Q: The target is a galectin from Strongyloidea, possibly a single domain: MKLSRLSLRFNINLLKKNGDIALHLNPRFNEKGKGFICGKGKPGCVIRNSLVNGEWGNEEREGKNPFEKGVGFDLEIKNEEYAFQIFVNGERFASYAHRIDPREVGGLQIQGDIELTGIQLVGN

The starting nanobody is: EVKLVESGGGLVQPGGSLRLSCAASGSTLGLYEMGWYRQTPGKQRDLVADISGGSTTDYGDSVKGRFTISRDNTKNTVYLQMNSLKPEDTAVYYCYGEDIGFNEYWGQGTQVTVSS

Predicted complex (target, then binder):
């Protein structure tokens, strides 16, 4: 058996106090033999979704996956009036329309196969 | 602790149908991926069907068009409707789940046998 491709999985969650998730940002890579698929012909994808009143919404998966296994990155999530704007390595990746009042976001959770080397929170 | 319990397996004639169910108990709201794999003796488990919390589905090539996965988040249950069954569908079918913390859960398996 060959183990030549390992999945890099991590997520960034912007949380409400009640445990709902305003933004679940989850880069994934297709992994042979696992039940996760990013769509036919794609090597990976970046899942965006929300947990609203305990229920997951519709996934947004559009855009080329800007993440690479074992490669460091800069991620910026700007909380704008109508959407989160997501930038990776200084380039716009996606816009995610608000499903939860953005003023109710009060937590940040980072999970998975990632080494955090810096974090900056910038307020107005 | 999450526990997955399969049901609905059995013996069926070629061309017949079965519906598998997998109930998750002890679950928080964290099972994002759920699905089904199958295994025949001496072979590795193969993907049958997968469904996300956002209802995105995927199927193994040999079952596309014949099997349908669905999910009831209010019951924490995933279903596999298997139509037009063939002898090569004979296997142990395992329920699979993964939470957003990337923990994997497997059921004990249910036997499906397609034979005249």

A: Every binding effect described here is a prediction drawn from modeled structures, with nothing measured.

Q: Numbering each chain sequentially, what is the expected binding outcome of the nanobody substitutions Y32->G and D58->E?

A: Probably diminished binding. In CDR1, Y32 hydrogen-bonds to target N49 and E59 and rests against W56. Glycine, lacking a side chain, only grazes W56. Position 58, in CDR2, stays peripheral.

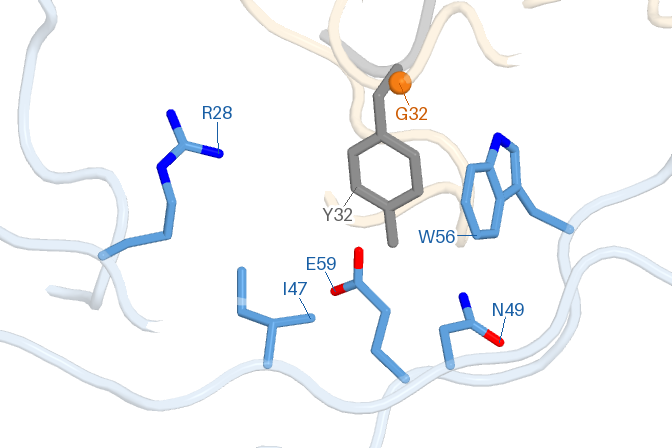
Y32->G near target N49, W56 and E59, with the old side chain gray, the new orange and target residues blue. Throughout, dashed lines are the polar contacts of just the one model drawn; a bond that most other predictions lack is treated as absent in the text.

Q: Does the variant with L29->V and F102->Y hold the target more tightly?

A: Yes, by prediction, and it becomes the parent sequence. In CDR3, Y102 keeps phenylalanine's contacts with target R9, F10 and G112, and adds hydrogen bonds to N11, N26 and the F10 and N11 backbone. Its hydroxyl plausibly suits this polar site, while position 29 remains marginal.

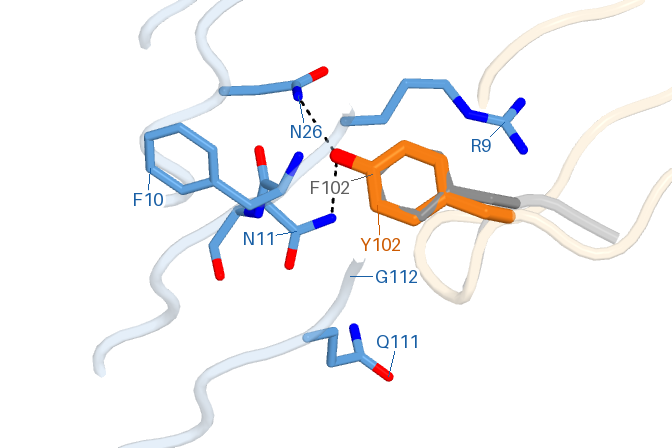
F102->Y among target R9, F10, N11 and N26.

Q: Is binding better after Y32->R and D58->Y?

A: No, it's predicted to be worse. Arginine forms a salt bridge with target E59, but loses the N49 bond and sits near the like-charged R28. Y58 lacks aspartate's hydrogen bond to the target's F36 backbone.

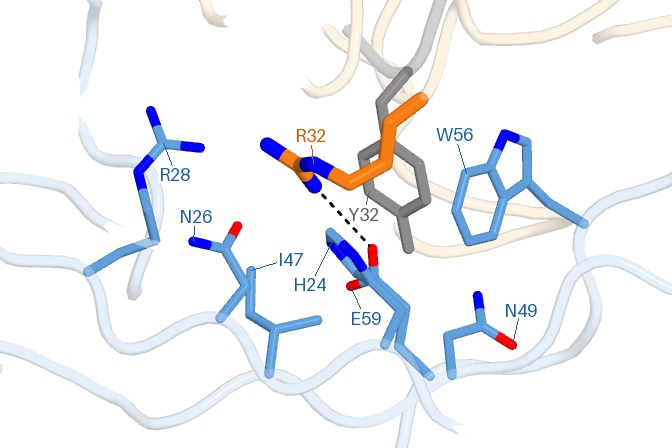
Y32->R near target R28, W56 and E59.

Q: What is expected of D50->N with Y102->N?

A: Probably much weaker binding. Asparagine at 102 is polar but short, keeping only the contact with target R9 and none of tyrosine's hydrogen bonds. Position 50 has little contact to lose.

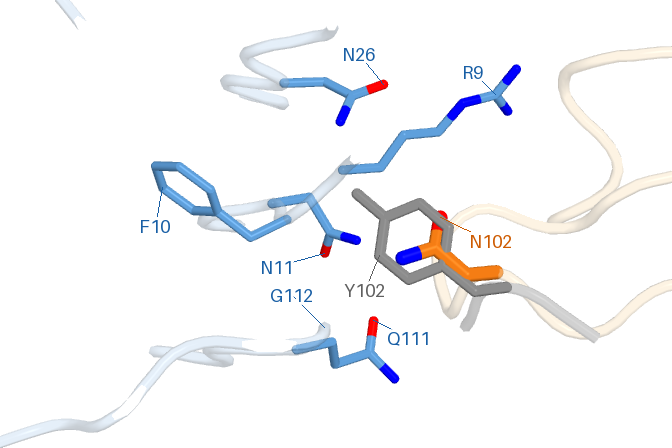
Y102->N near target R9, N11 and N26.

Q: Do S52->P and G54->D tighten the grip?

A: Seemingly not; the predicted grip loosens sharply, with no reliable placement on the target. Proline cannot supply serine's hydrogen bond to target E59, and D54 may bring repulsion near that same acid.

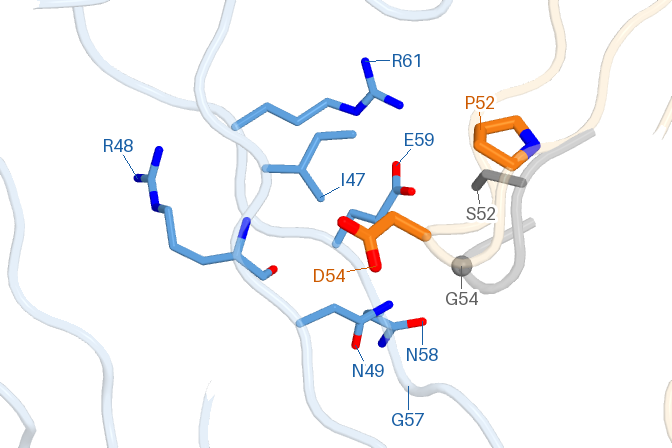
S52->P and G54->D, laid onto the earlier design's pose, near target N49, G57 and E59.

Q: Is binding better after G54->S and E104->Q?

A: No, worse in the model. S54 adds hydrogen bonds to target G57 and N58, but neutral Q104 gives up the salt bridge to K34, and binder Y102 loses some contact with target N11. Those losses may outweigh the gains.

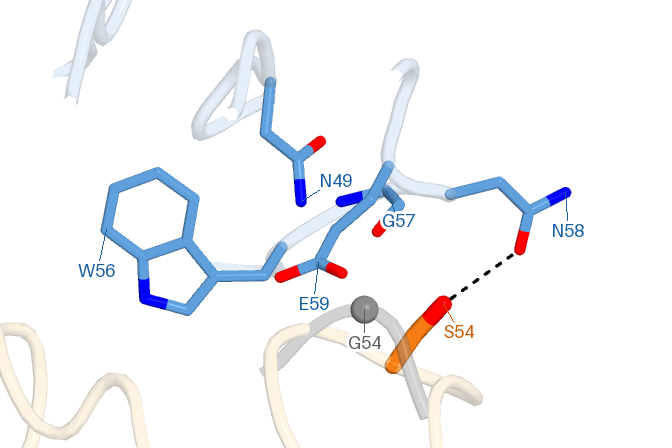
G54->S beside target G57 and N58.

Q: What is the expected outcome of G53->I and I100->M?

A: Probably greatly diminished binding. M100 reaches target I21, but this position's backbone bond to Q111 disappears. I53 settles against target W56, while binder Y32 loses its hold on N49, W56 and E59, suggesting crowding.

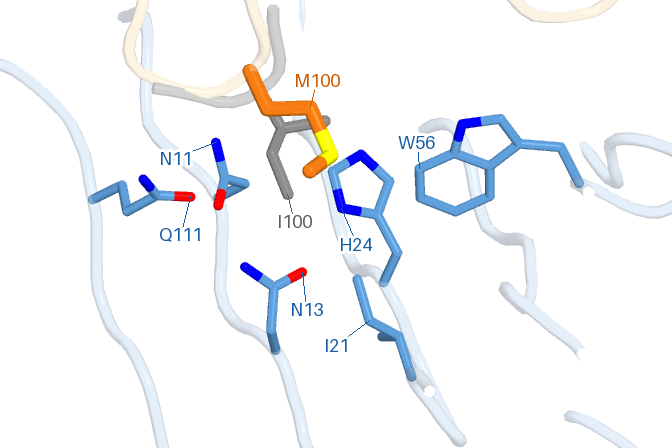
I100->M near target I21, H24, W56 and Q111.

Q: Does the variant with E98->D and G101->N hold on more tightly?

A: Seemingly not; its computed grip is far looser. D98 keeps the salt bridge to target R9, and N101 bonds to Q111. Binder I100 loses its own Q111 bond and E33 nears the target's acidic E59, but the contacts hardly explain so large a drop.

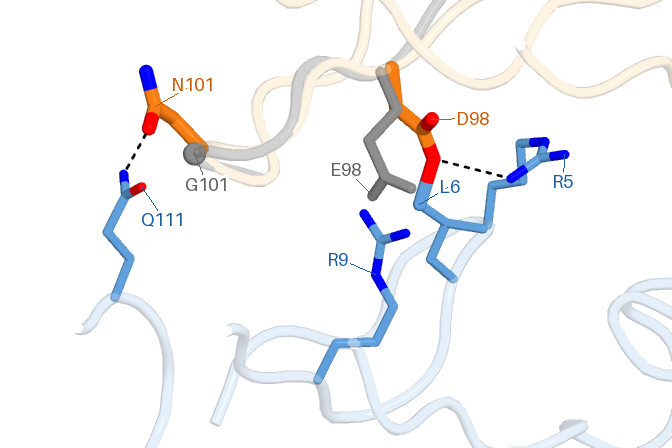
E98->D and G101->N near target R9 and Q111.

Q: Is binding better after E33->D and Y102->F?

A: No, it's modeled as worse. D33 retains the salt bridge to target R28, though with less packing. F102 fills tyrosine's site without its hydrogen bonds, and binder Y32 also loses its bonds, so the cause is not isolated.

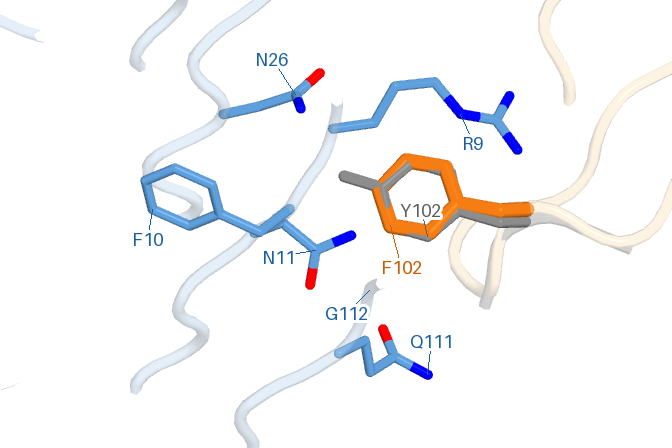
Y102->F among target R9, F10, N11 and N26.

Q: What is expected of Y32->N with D58->N?

A: Probably diminished binding. N32 still meets target W56, but seems too short to bond with N49 and E59. Position 58 shifts its hydrogen bond from the target's F36 backbone to that of K34.

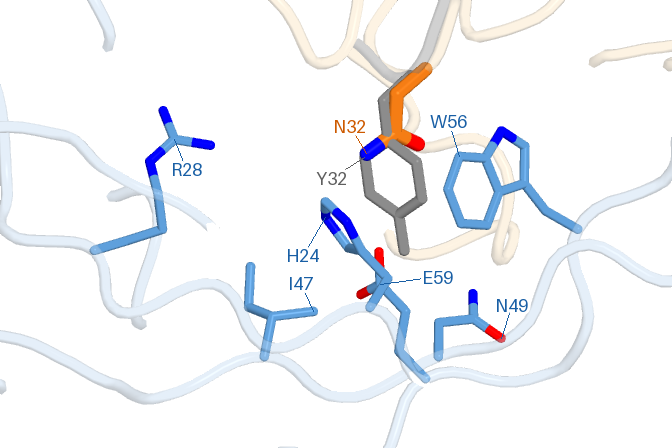
Y32->N near target N49, W56 and E59.

Q: Do V29->L and Y102->M give a tighter hold?

A: Seemingly not; the predicted hold is much looser. Methionine lies against target R9, F10 and Q111, but offers neither ring nor hydroxyl, and the hydrogen bonds vanish. L29 only skims the target.

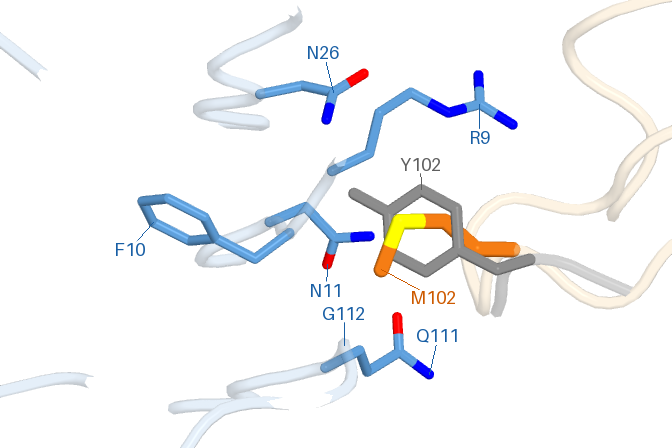
Y102->M near target R9, F10 and Q111.

Q: Is binding better after E33->M and G53->Q?

A: No, far worse by prediction. M33 trades the salt bridge to target R28 for contact with I37, although binder E98 picks up R28. Like isoleucine earlier, Q53 meets target W56 while binder Y32 loses its bond to target N49.

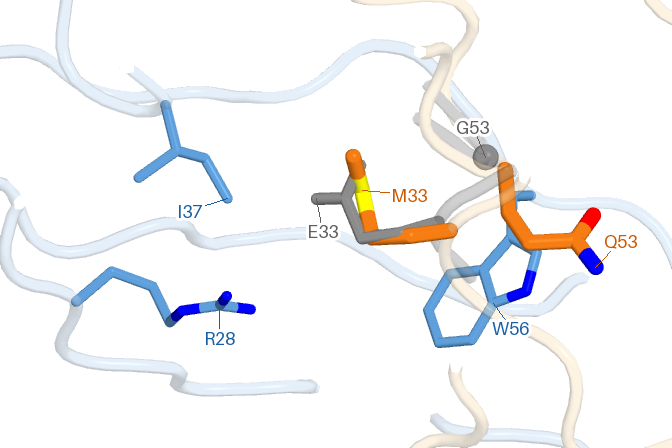
E33->M and G53->Q near target R28, I37 and W56.

Q: What is the expected outcome of T28->I and T56->V?

A: Probably improved binding, making this the parent sequence. Valine gives up threonine's hydrogen bond to target E59 but nestles against E59 and R61, perhaps along their carbon stems. Binder V29 gains a backbone bond to target W56, which binder I100 leaves. Position 28 makes no lasting contact, and the reason for the gain is uncertain.

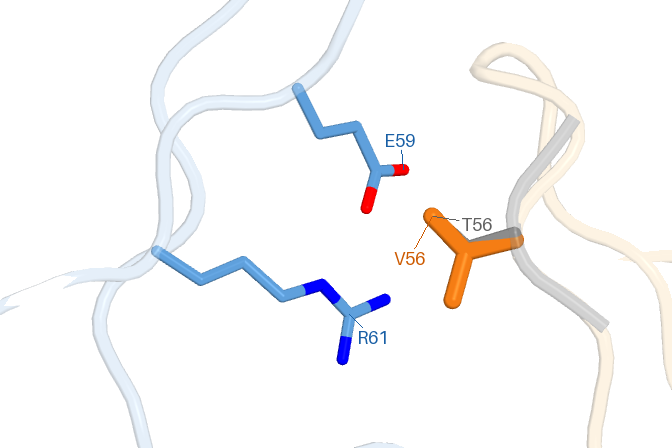
T56->V beside target E59 and R61.

Q: Does the variant with D58->S and Y102->E grip more tightly?

A: Seemingly not; its modeled grip weakens greatly. Despite its opposite charge, E102 merely touches target R9, with no salt bridge to replace tyrosine's network. S58 lets go of the target's F36 backbone.

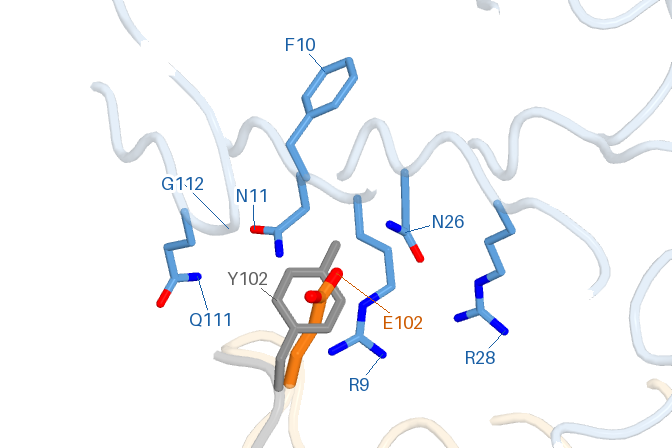
Y102->E near target R9, N11 and N26.

Q: Is binding better after G53->E and G54->D?

A: No, it's predicted to be far worse, with no trustworthy binding arrangement. The two glycines skirt the target around W56, G57 and E59, where acids plausibly add both crowding and repulsion.

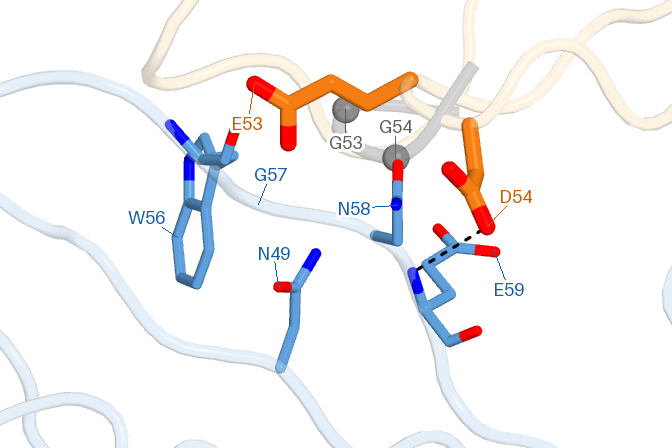
G53->E and G54->D near target W56, G57 and E59.

Q: What is expected of S52->D with G101->S?

A: Probably much weaker binding, again without a dependable pose. Aspartate replaces a hydrogen-bond donor to target E59 with a like charge, a likely conflict, though S101, near target Q111, may contribute.

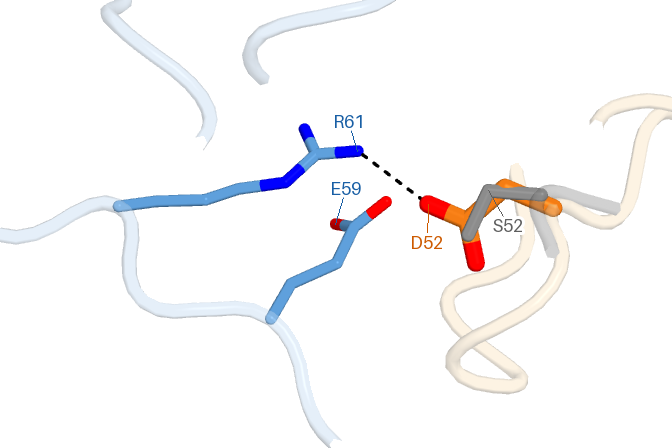
S52->D near target E59 and R61.

Q: Do E33->D and S52->T tighten the hold?

A: Yes, by prediction, and this becomes the parent sequence. T52 keeps a hydroxyl bonded to target E59. D33 keeps the R28 salt bridge and now touches target F36, while binder D58 moves from F36 to I37. E33->D also appeared in a poorer variant, so its effect may depend on context.

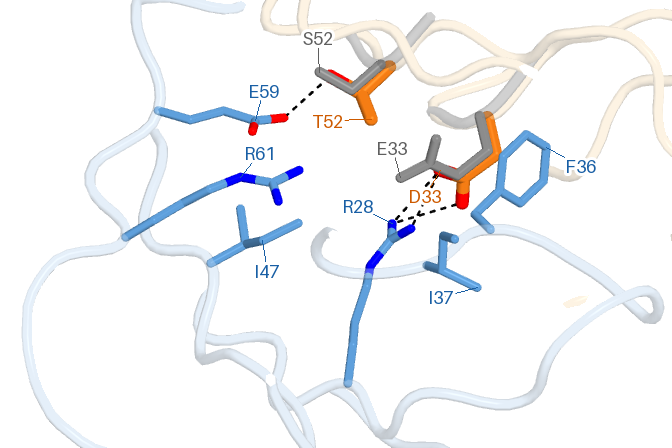
E33->D and S52->T near target R28, F36 and E59.

Q: Is binding better after V29->L and Y32->M?

A: No, worse in the model. L29 preserves the backbone bond to target W56, but M32 abandons N49, W56 and E59 and only brushes other residues. Binder D58's added bonds to the target's F36 and I37 backbone apparently cannot compensate.

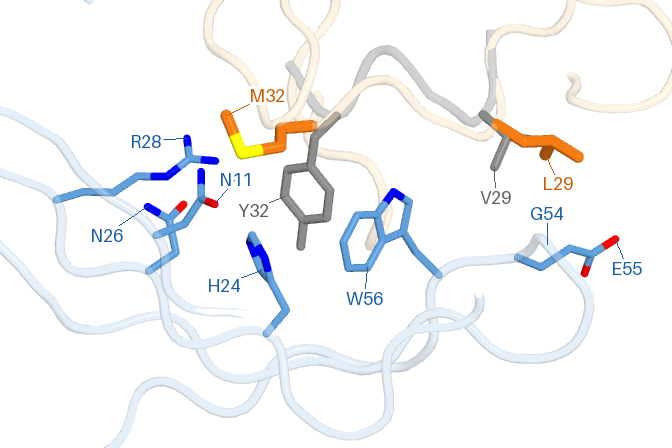
Y32->M and V29->L near target H24, R28 and W56.

Q: Which design is best overall?

A: The one carrying T28->I, L29->V, E33->D, S52->T, T56->V and F102->Y. It has a confidently modeled interface and is predicted to bind far better than the start: EVKLVESGGGLVQPGGSLRLSCAASGSIVGLYDMGWYRQTPGKQRDLVADITGGSVTDYGDSVKGRFTISRDNTKNTVYLQMNSLKPEDTAVYYCYGEDIGYNEYWGQGTQVTVSS

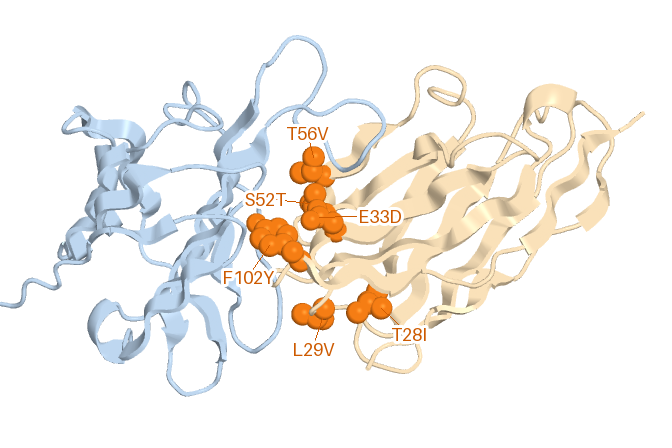
The final complex, with the target pale blue, the binder pale orange and side chains that differ from the start as orange spheres.

Q: What does this target want from a binder?

A: The predictions favor two tyrosines, each combining ring packing with hydrogen bonding. Binder Y32 engages target N49, W56 and E59, while Y102 lies against R9 and F10 and bonds to N11 and N26. Every variant replacing either fares worse, though always alongside a second substitution.

They also favor acids at binder positions 33 and 98, facing target R28 and R9, a small hydroxyl side chain at 52 for E59, and valine at 56 against E59 and R61. Binder I100 adds packing against target H24 and backbone bonds to N11 and Q111.

They argue against acids at 52 to 54 near target E59, proline at 52, bulk at 53, and replacing G101 or neutralizing E104. New contacts seem a poor trade when they disturb the tyrosines' hydrogen bonds.